# A nanobody against a bacterial PadR family regulator

An arginine on a strand of the target, a bacterial PadR family transcriptional regulator, marked this binding site. Around it lay an isoleucine, a proline-rich loop and a helix bearing two more arginines.

Target sequence: MAQTFLDNWVTQVRKGLLELSILNAIRPGRRYGYDIVKSLRAMEGLVISEGTIYPILSRFRREGLVEATIEPSPDGPARRYYALTPAGVGLLRRMNAYWEQVKRGLDSTVEKENMP

Starting nanobody: EVQLVESGGGLVQPGGSLTLSCAASGFTFSDKFMAWYRQAPGKKRELVAGIDEEGIIVYADSVKGRFTISRDNAKNSVYLQMNSLRAEDTAVYYCAAQNFNPPSRAEPYVYWGQGTLVTVSS

Predicted complex (target, then binder):
């Protein structure tokens, strides 16, 4: 019972943060898609499969939040790079601001429990 | 088994046109980056044109305005229309399929066809 509750709660947290995490992974600048997936999989607490990340990137492209460019290689595989559009940058800024508000609210609750 | 079968190569005069076709089987075609590469004698193989699963196209600078790539997902086929051909376009042309969304930690993998020869000569 307690383990099932924790597993479900962790699943919901991951689902709720996935889009934010993907957009932030692109935020520093143009990123090779494999590197985006690798950095997200290295993030503690967010165990996310490739099968989930790539469909969301595709949706972000269709919605105009993310753009992709393809760079050929003369002797190897081509690479696809992702970058935020101006609309994506604006949305991400608002999403991060809201997330900071949530974090502050939760931290306030925890701090009250730890007060002497 | 993955198969990529090119056709449409041949001998053509400078200024002429050819259409290359590639029929694919043994993998999900609609979610792949499909591309044409070429290799001339003594040169490295180079990407000529590619089209991704959402229709984003890339061309080599040397062929922009002369070549057009297209795909038909219903027929599992990719095409290269080559116009205004020049002697320097002479090469073996390879169809390639690449998964930009590789599973797990794998680097992108490219499946190759066997190639079709295009000779541009008077």
């Amino acid at each position: 019972m307690a383990q099932t509750f924790l597993d479900n709660w962790v699943t919901q947290v991951r689902k709720g943060l996935l889009e934010l995490s993907i957009l932030n992974a692109i935020r520093p600048g143009r990123r090779y898609g494999y590197d985006i997936v690798k950095s997200l999989r290295a993030m503690e607490g967010l165990v996310i499969s490739e099968g989930t990340i790539y469909p969301i990137l595709s949706r972000f492209r269709r919605e105009g939040l993310v753009e992709a460019t393809i760079e050929p290689s003369p002797d190897g595989p081509a690479r696809r790079y992702y970058a935020l559009t101006p609309a994506g940058v604006g949305l991400l800024r608002r999403m991060n601001a809201y997330w900071e508000q949530v974090k502050r609210g939760l931290d306030s609750t925890v701090e009250k429990e730890n007060m002497p | 088994e993955v198969q990529l079968v090119e056709s449409g190569g041949g001998l053509v005069q400078p200024g002429g046109s050819l259409t290359l076709s590639c029929a694919a089987s043994g993998f999900t075609f609609s979610d792949k980056f499909m591309a044409w590469y070429r290799q001339a004698p003594g040169k490295k193989r180079e990407l000529v044109a590619g089209i991704d699963e959402e229709g984003i196209i890339v061309y080599a600078d040397s062929v922009k305005g002369r070549f057009t790539i297209s795909r038909d997902n219903a027929k599992n086929s990719v095409y290269l229309q080559m116009n205004s051909l020049r002697a320097e376009d002479t090469a073996v042309y390879y169809c390639a399929a690449q998964n930009f969304n590789p599973p797990s930690r794998a680097e992108p993998y490219v499946y190759w066809g066997q190639g079709t020869l295009v000779t541009v000569s008077s």

All structures and binding outcomes were computed, and none was tested in an experiment. Numbering runs sequentially along each chain and follows no antibody scheme. Each trial made substitutions in the parent, the best binder up to that point, and was compared with it.

## Around target Arg80 and Arg61

Trial 1 changed Asn101 to Tyr and Ser104 to Thr in CDR3, and predicted affinity held about level, so the parent stayed. Tyrosine preserved the asparagine's contact with target Tyr54 and its hydrogen bond to target Arg80. It added a bond to target Tyr82, while position 104 lost a faint contact with target Glu50.

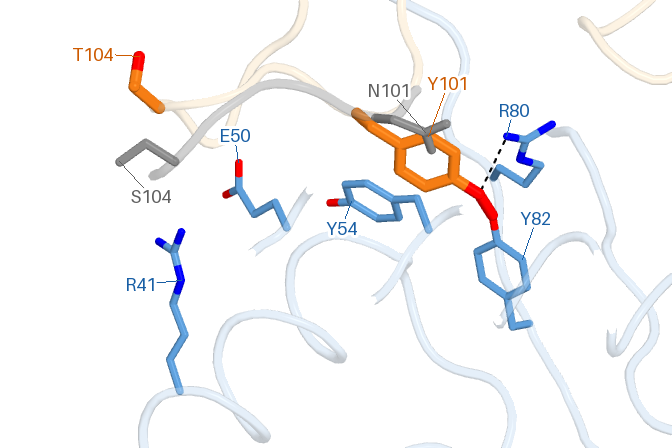
Asn101 to Tyr and Ser104 to Thr, with old side chains gray, new ones orange and target residues, including Tyr54, Arg80 and Tyr82, blue. Throughout, dashed lines are the polar contacts of just the one model drawn; the text goes by what most predictions agree on, which may be fewer bonds.

Trial 2, Asp52 to Gly in CDR2, decreased predicted affinity sharply and was dropped. The aspartate had formed salt bridges with target Arg61 and Arg80 and rested against target Ile70. With glycine, the binder could not be placed reliably, suggesting that this carboxylate anchored it between the arginines.

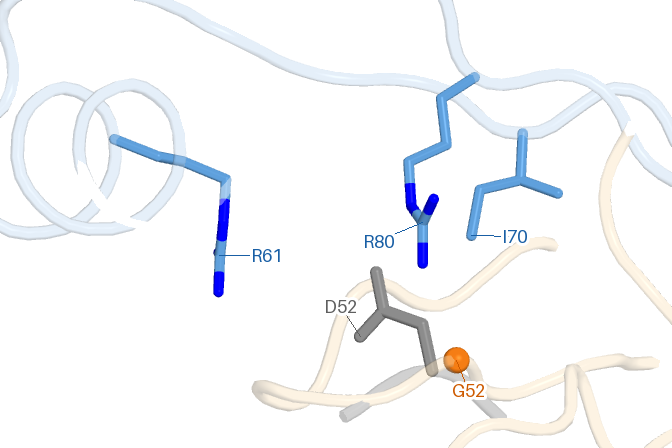
Asp52 to Gly, beside target Arg61, Ile70 and Arg80.

In trial 3, Glu53 to Asp with Asn101 to Ser was expected to give a weaker binder, and neither was kept. Asp53 retained the salt bridge to target Arg80 and added one to target Arg61. Ser101 still met target Tyr54 but lost the hydrogen bond to Arg80, a possible cause that the paired substitutions left unconfirmed.

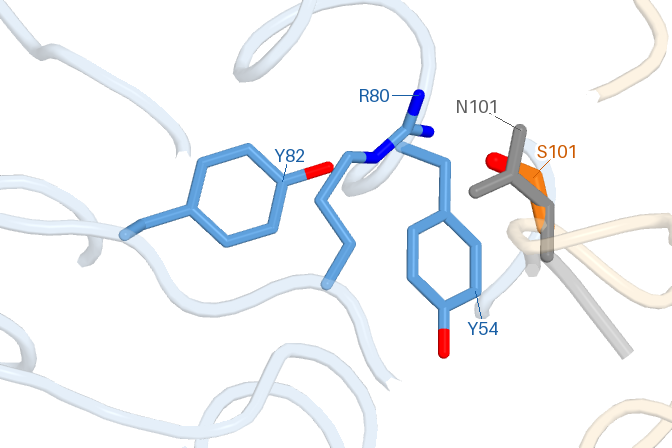
Asn101 to Ser, near target Tyr54, Arg80 and Tyr82.

## CDR3 and the target's proline-rich loop

Trial 4 combined Arg105 to Pro with Ala106 to Gly and left the modelled interface about as good as the parent's, so it was not adopted. It removed a positive charge near target Arg41 and a marginal contact with target Tyr34, while binder Tyr109 came against target Pro77.

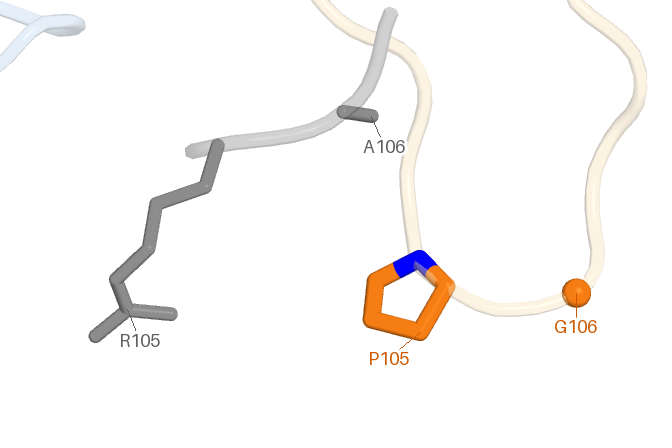
Arg105 to Pro and Ala106 to Gly, with the old binder overlaid on the new pose and no target residue near enough to draw.

Phe100 to Trp and Pro108 to Val, in trial 5, made little difference to predicted affinity, and the parent remained. Like phenylalanine, tryptophan lay against target Ile70, Ala78, Arg79 and Arg80, and valine replaced proline against target Pro77. Both positions apparently tolerated other nonpolar shapes.

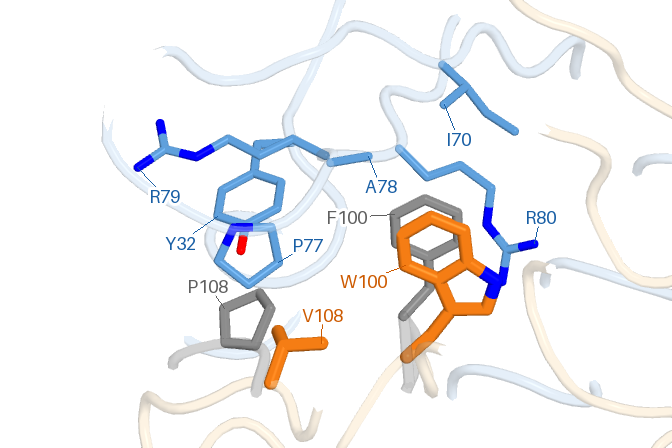
Phe100 to Trp and Pro108 to Val, with target Ile70 and Pro77 through Arg80.

Trial 6 changed Phe100 to Tyr and Pro108 to Trp; the modelled interface deteriorated and both were discarded. Trp108 still touched target Pro77. Tyr100 hydrogen-bonded to target Arg80 but no longer met target Ile70, Ala78 or Arg79. Its hydroxyl may have drawn the ring off that surface, though the bulk at 108 could also have contributed.

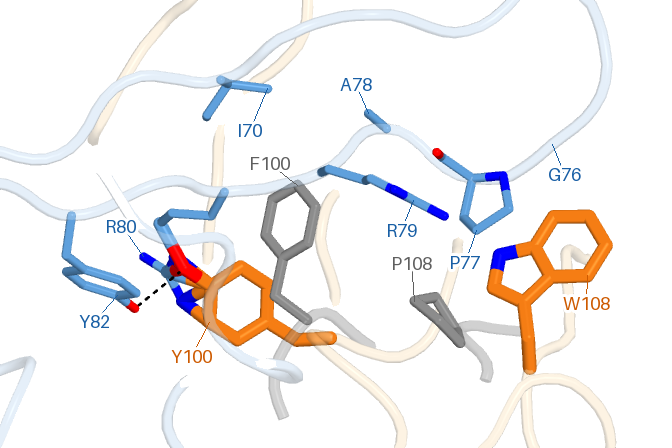
Phe100 to Tyr and Pro108 to Trp, among target residues including Ile70, Pro77 and Arg80.

With Gln98 to Thr and Ala106 to Thr in trial 7, predicted affinity decreased, and the parent was retained. Glutamine had lain against target Pro77 and Ala78 and hydrogen-bonded to the Ala78 backbone. Thr98 only grazed the loop, probably for lack of reach, and Thr106 made no lasting contact. The binder shifted, breaking salt bridges from its Asp52 to target Arg61 and its Glu54 to target Arg62.

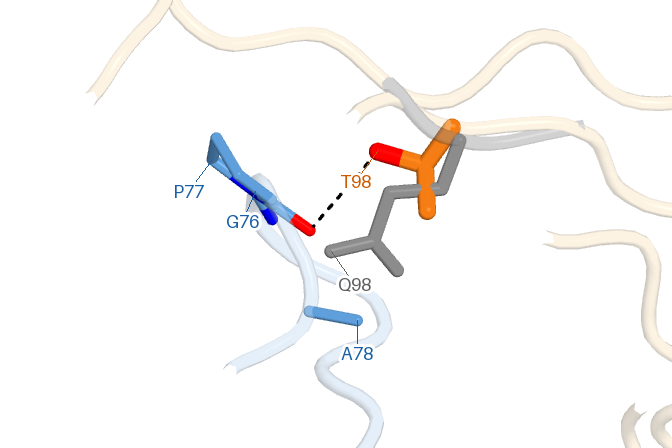
Gln98 to Thr by target Gly76, Pro77 and Ala78, with the old binder overlaid on the new pose.

## Target Ile70 and its neighbours

Trial 8, Asp52 to Trp with Phe100 to Glu, was expected to be a much weaker binder and was set aside. No dependable binding pose emerged. One substitution removed the acid that paired with target Arg61 and Arg80, and the other put a charge where a ring had covered target Ile70 and Ala78. Either could have been damaging.

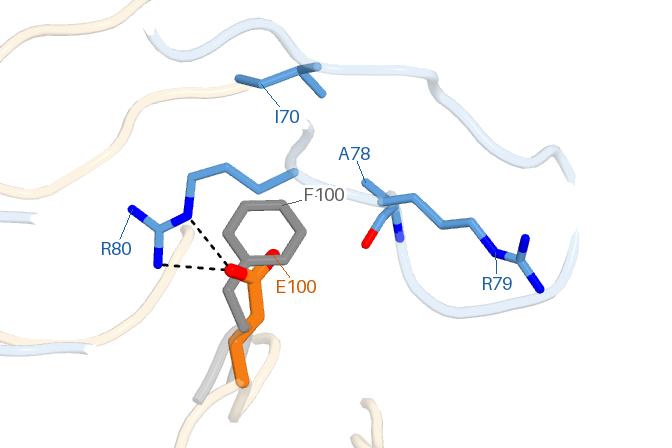
Phe100 to Glu, with target Ile70, Ala78, Arg79 and Arg80.

Trial 9, Phe100 to Leu, increased predicted affinity and became the parent. Leucine kept the contacts with target Ile70, Ala78 and Arg80, giving up Arg79. Binder Pro102 gained a contact with target Tyr34 and a backbone hydrogen bond to target Tyr54, so the smaller hydrophobic side chain may have let CDR3 settle more closely.

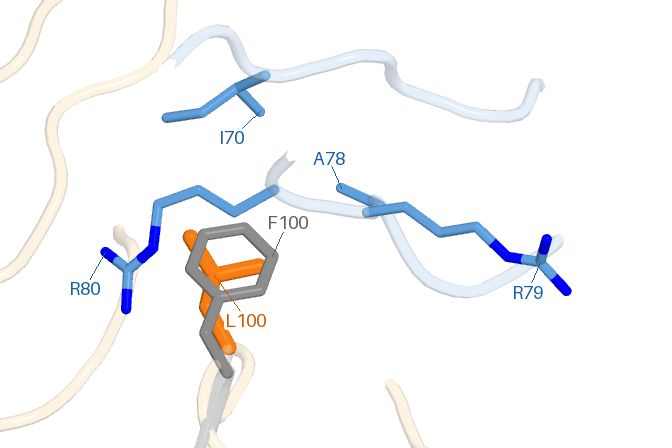
Phe100 to Leu, with target Ile70, Ala78, Arg79 and Arg80.

Pro108 to Gly, in trial 10, left predicted affinity essentially unchanged and was not kept. The proline's contact with target Pro77 nearly vanished, which suggested that it had contributed little.

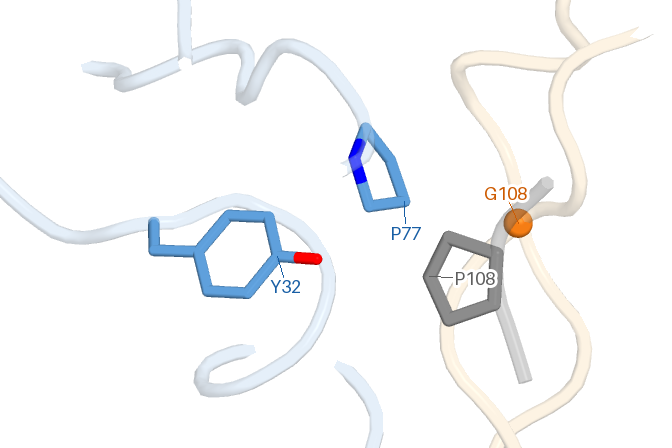
Pro108 to Gly, near target Tyr32 and Pro77.

Trial 11 paired Asp52 to Tyr with Gln98 to Ala, and the modelled interface deteriorated severely, leaving the parent in place. The variant had no reliable pose. It lacked both the carboxylate that had met target Arg80 and the amide that had bonded to target Ala78, and their effects could not be separated.

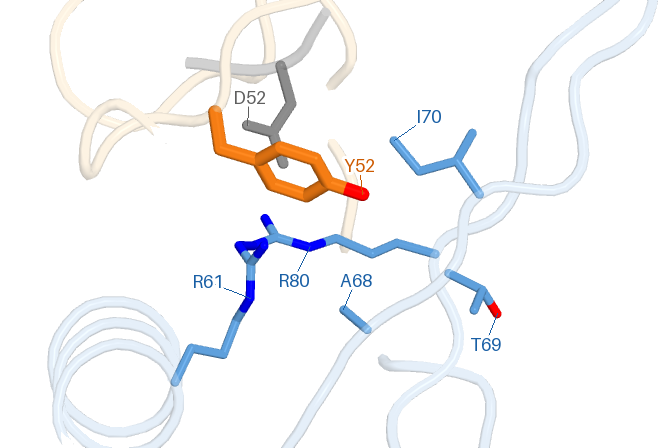
Asp52 to Tyr, with target Arg61, Ala68 through Ile70, and Arg80.

## The target's helices and adjoining strands

In trial 12, Ser104 to Lys was expected to bind about as well as the parent, which stayed. Hydrogen bonds to target Tyr34 and Glu50 came from this residue's backbone and survived, perhaps explaining the tolerance. A hydrogen bond to target Arg41 gave way to simple packing.

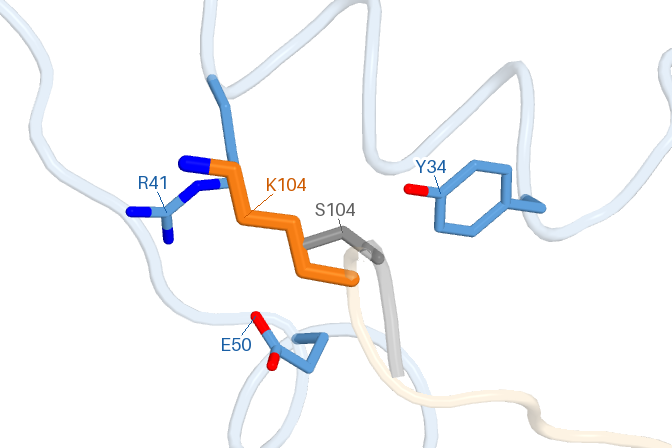
Ser104 to Lys, beside target Tyr34, Arg41 and Glu50.

Trial 13 changed Val58 to Ile and Pro103 to Thr; the modelled interface improved and both were carried forward. In CDR2, isoleucine kept valine's contact with target Ile70 while offering more nonpolar surface. In CDR3, threonine sat against target Glu50, which proline had only brushed. Either could have helped, even though binder Arg105 now approached the like charge of target Lys38.

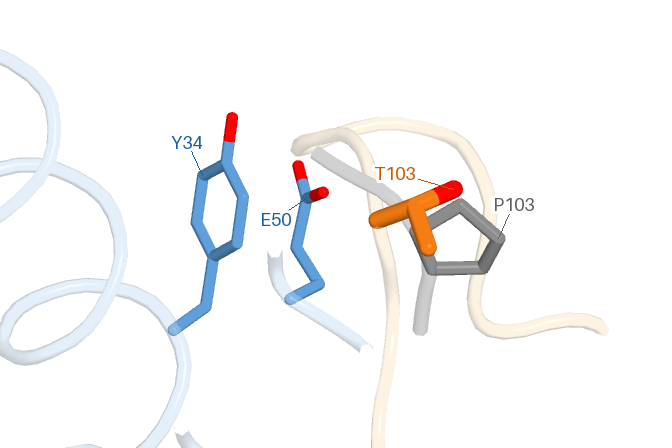
Pro103 to Thr, beside target Tyr34 and Glu50.

Ile56 to Leu and Leu100 to Arg, in trial 14, greatly decreased predicted affinity, and the variant was dropped. Position 56 traded a slight touch on target Arg61 for contacts with target Ala68, Thr69 and Ile70. Arg100 left target Ile70 and Ala78 for Tyr54 and brought positive charge near target Arg80, which lost its hydrogen bond to binder Asn101. Repulsion and lost hydrophobic cover were the likely costs.

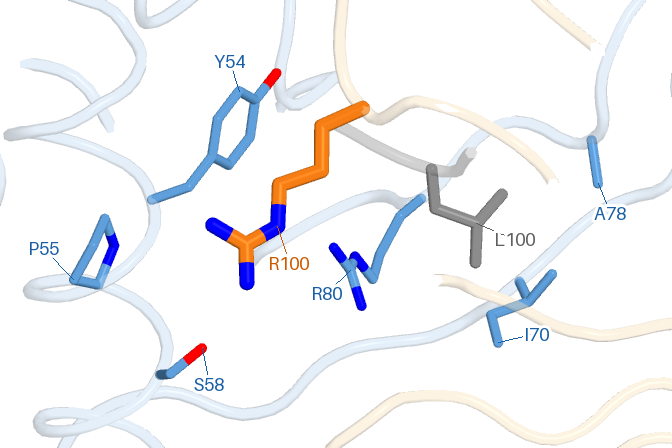
Leu100 to Arg, among target residues including Tyr54, Ile70, Ala78 and Arg80.

Trial 15, Gln98 to Trp with Asn101 to Ile, was predicted to bind far more weakly and went no further. Trp98 still lay on target Pro77 and Ala78, and Ile101 met target Glu50 and Tyr54, but the hydrogen bonds to target Ala78 and Arg80 were gone. Binder Leu100 also came away from target Ile70 and Ala78. Nonpolar bulk seemed a poor replacement for the two amides.

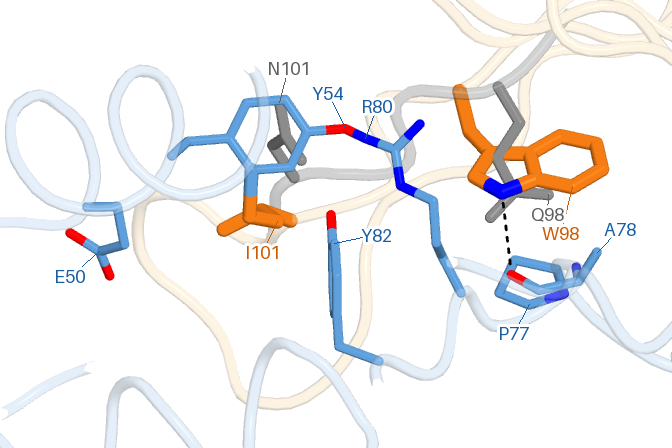
Gln98 to Trp and Asn101 to Ile, with target residues including Tyr54, Pro77, Ala78 and Arg80.

Trial 16 combined Ile56 to Leu with Arg105 to His, and predicted affinity increased, making this the parent. Leu56 again reached target Ala68, Thr69 and Ile70, while His105 made no persistent contact and removed the like charge near target Lys38. Added packing, reduced repulsion or both apparently outweighed a lost salt bridge between binder Glu54 and target Arg61. The result also pointed to Arg100 as the liability in trial 14.

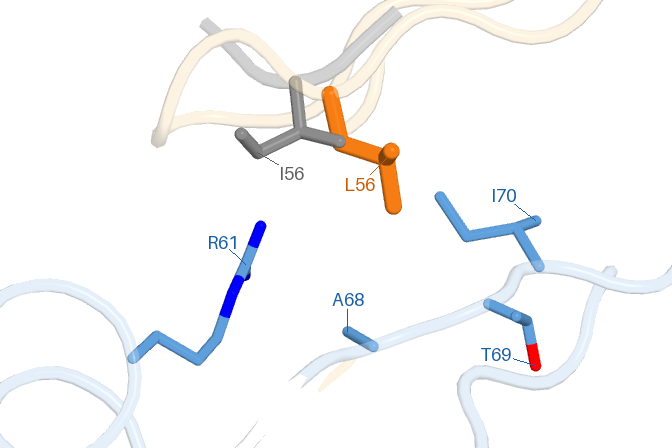
Ile56 to Leu, with target Arg61, Ala68, Thr69 and Ile70.

In trial 17, Asp52 to Glu and Asn101 to Trp made the modelled interface deteriorate, and neither was kept. Glu52 preserved the salt bridges to target Arg61 and Arg80. Trp101 touched target Glu50 and Tyr54 but lacked the hydrogen bond to Arg80. That loss matched the serine and isoleucine variants, although the longer acid may also have disturbed CDR2, where binder Glu54 and Leu56 lost their respective contacts with target Arg62 and Ala68.

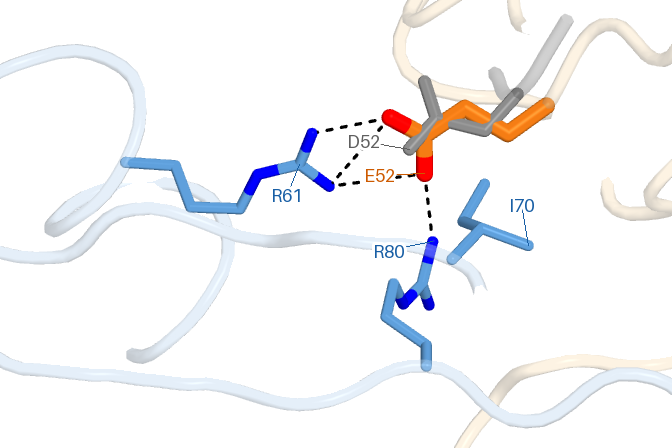
Asp52 to Glu, beside target Arg61, Ile70 and Arg80.

## The whole interface

The best design came from trial 16 and carried Ile56 to Leu, Val58 to Ile, Phe100 to Leu, Pro103 to Thr and Arg105 to His. Its interface was modelled with confidence, and it was expected to be a much stronger binder than the start.

Final sequence: EVQLVESGGGLVQPGGSLTLSCAASGFTFSDKFMAWYRQAPGKKRELVAGIDEEGLIIYADSVKGRFTISRDNAKNSVYLQMNSLRAEDTAVYYCAAQNLNPTSHAEPYVYWGQGTLVTVSS

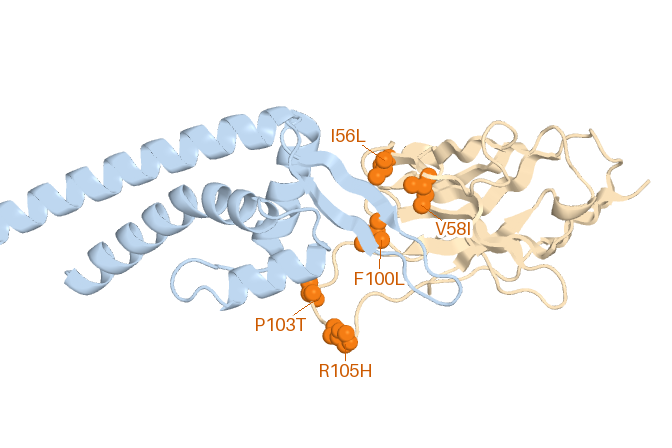
The final complex, with the target pale blue, the binder pale orange and side chains that differ from the start as orange spheres.

The predictions favored an acidic CDR2 facing the target's arginines, with binder Asp52 between target Arg61 and Arg80, supported by binder Glu53 and Glu54. They also favored aliphatic cover for target Ile70, most clearly from binder Leu100, and possibly from Leu56 and Ile58, which each arrived with another substitution.

In CDR3, the favored designs kept Gln98 bonded to the target Ala78 backbone and had Asn or Tyr at 101 bonded to target Arg80, though this evidence came from paired substitutions. Binder positions 104 and 108 were more permissive. The predictions argued against removing the acid at 52, placing polar or charged groups at 100, and trading the hydrogen bonds at 98 and 101 for packing alone.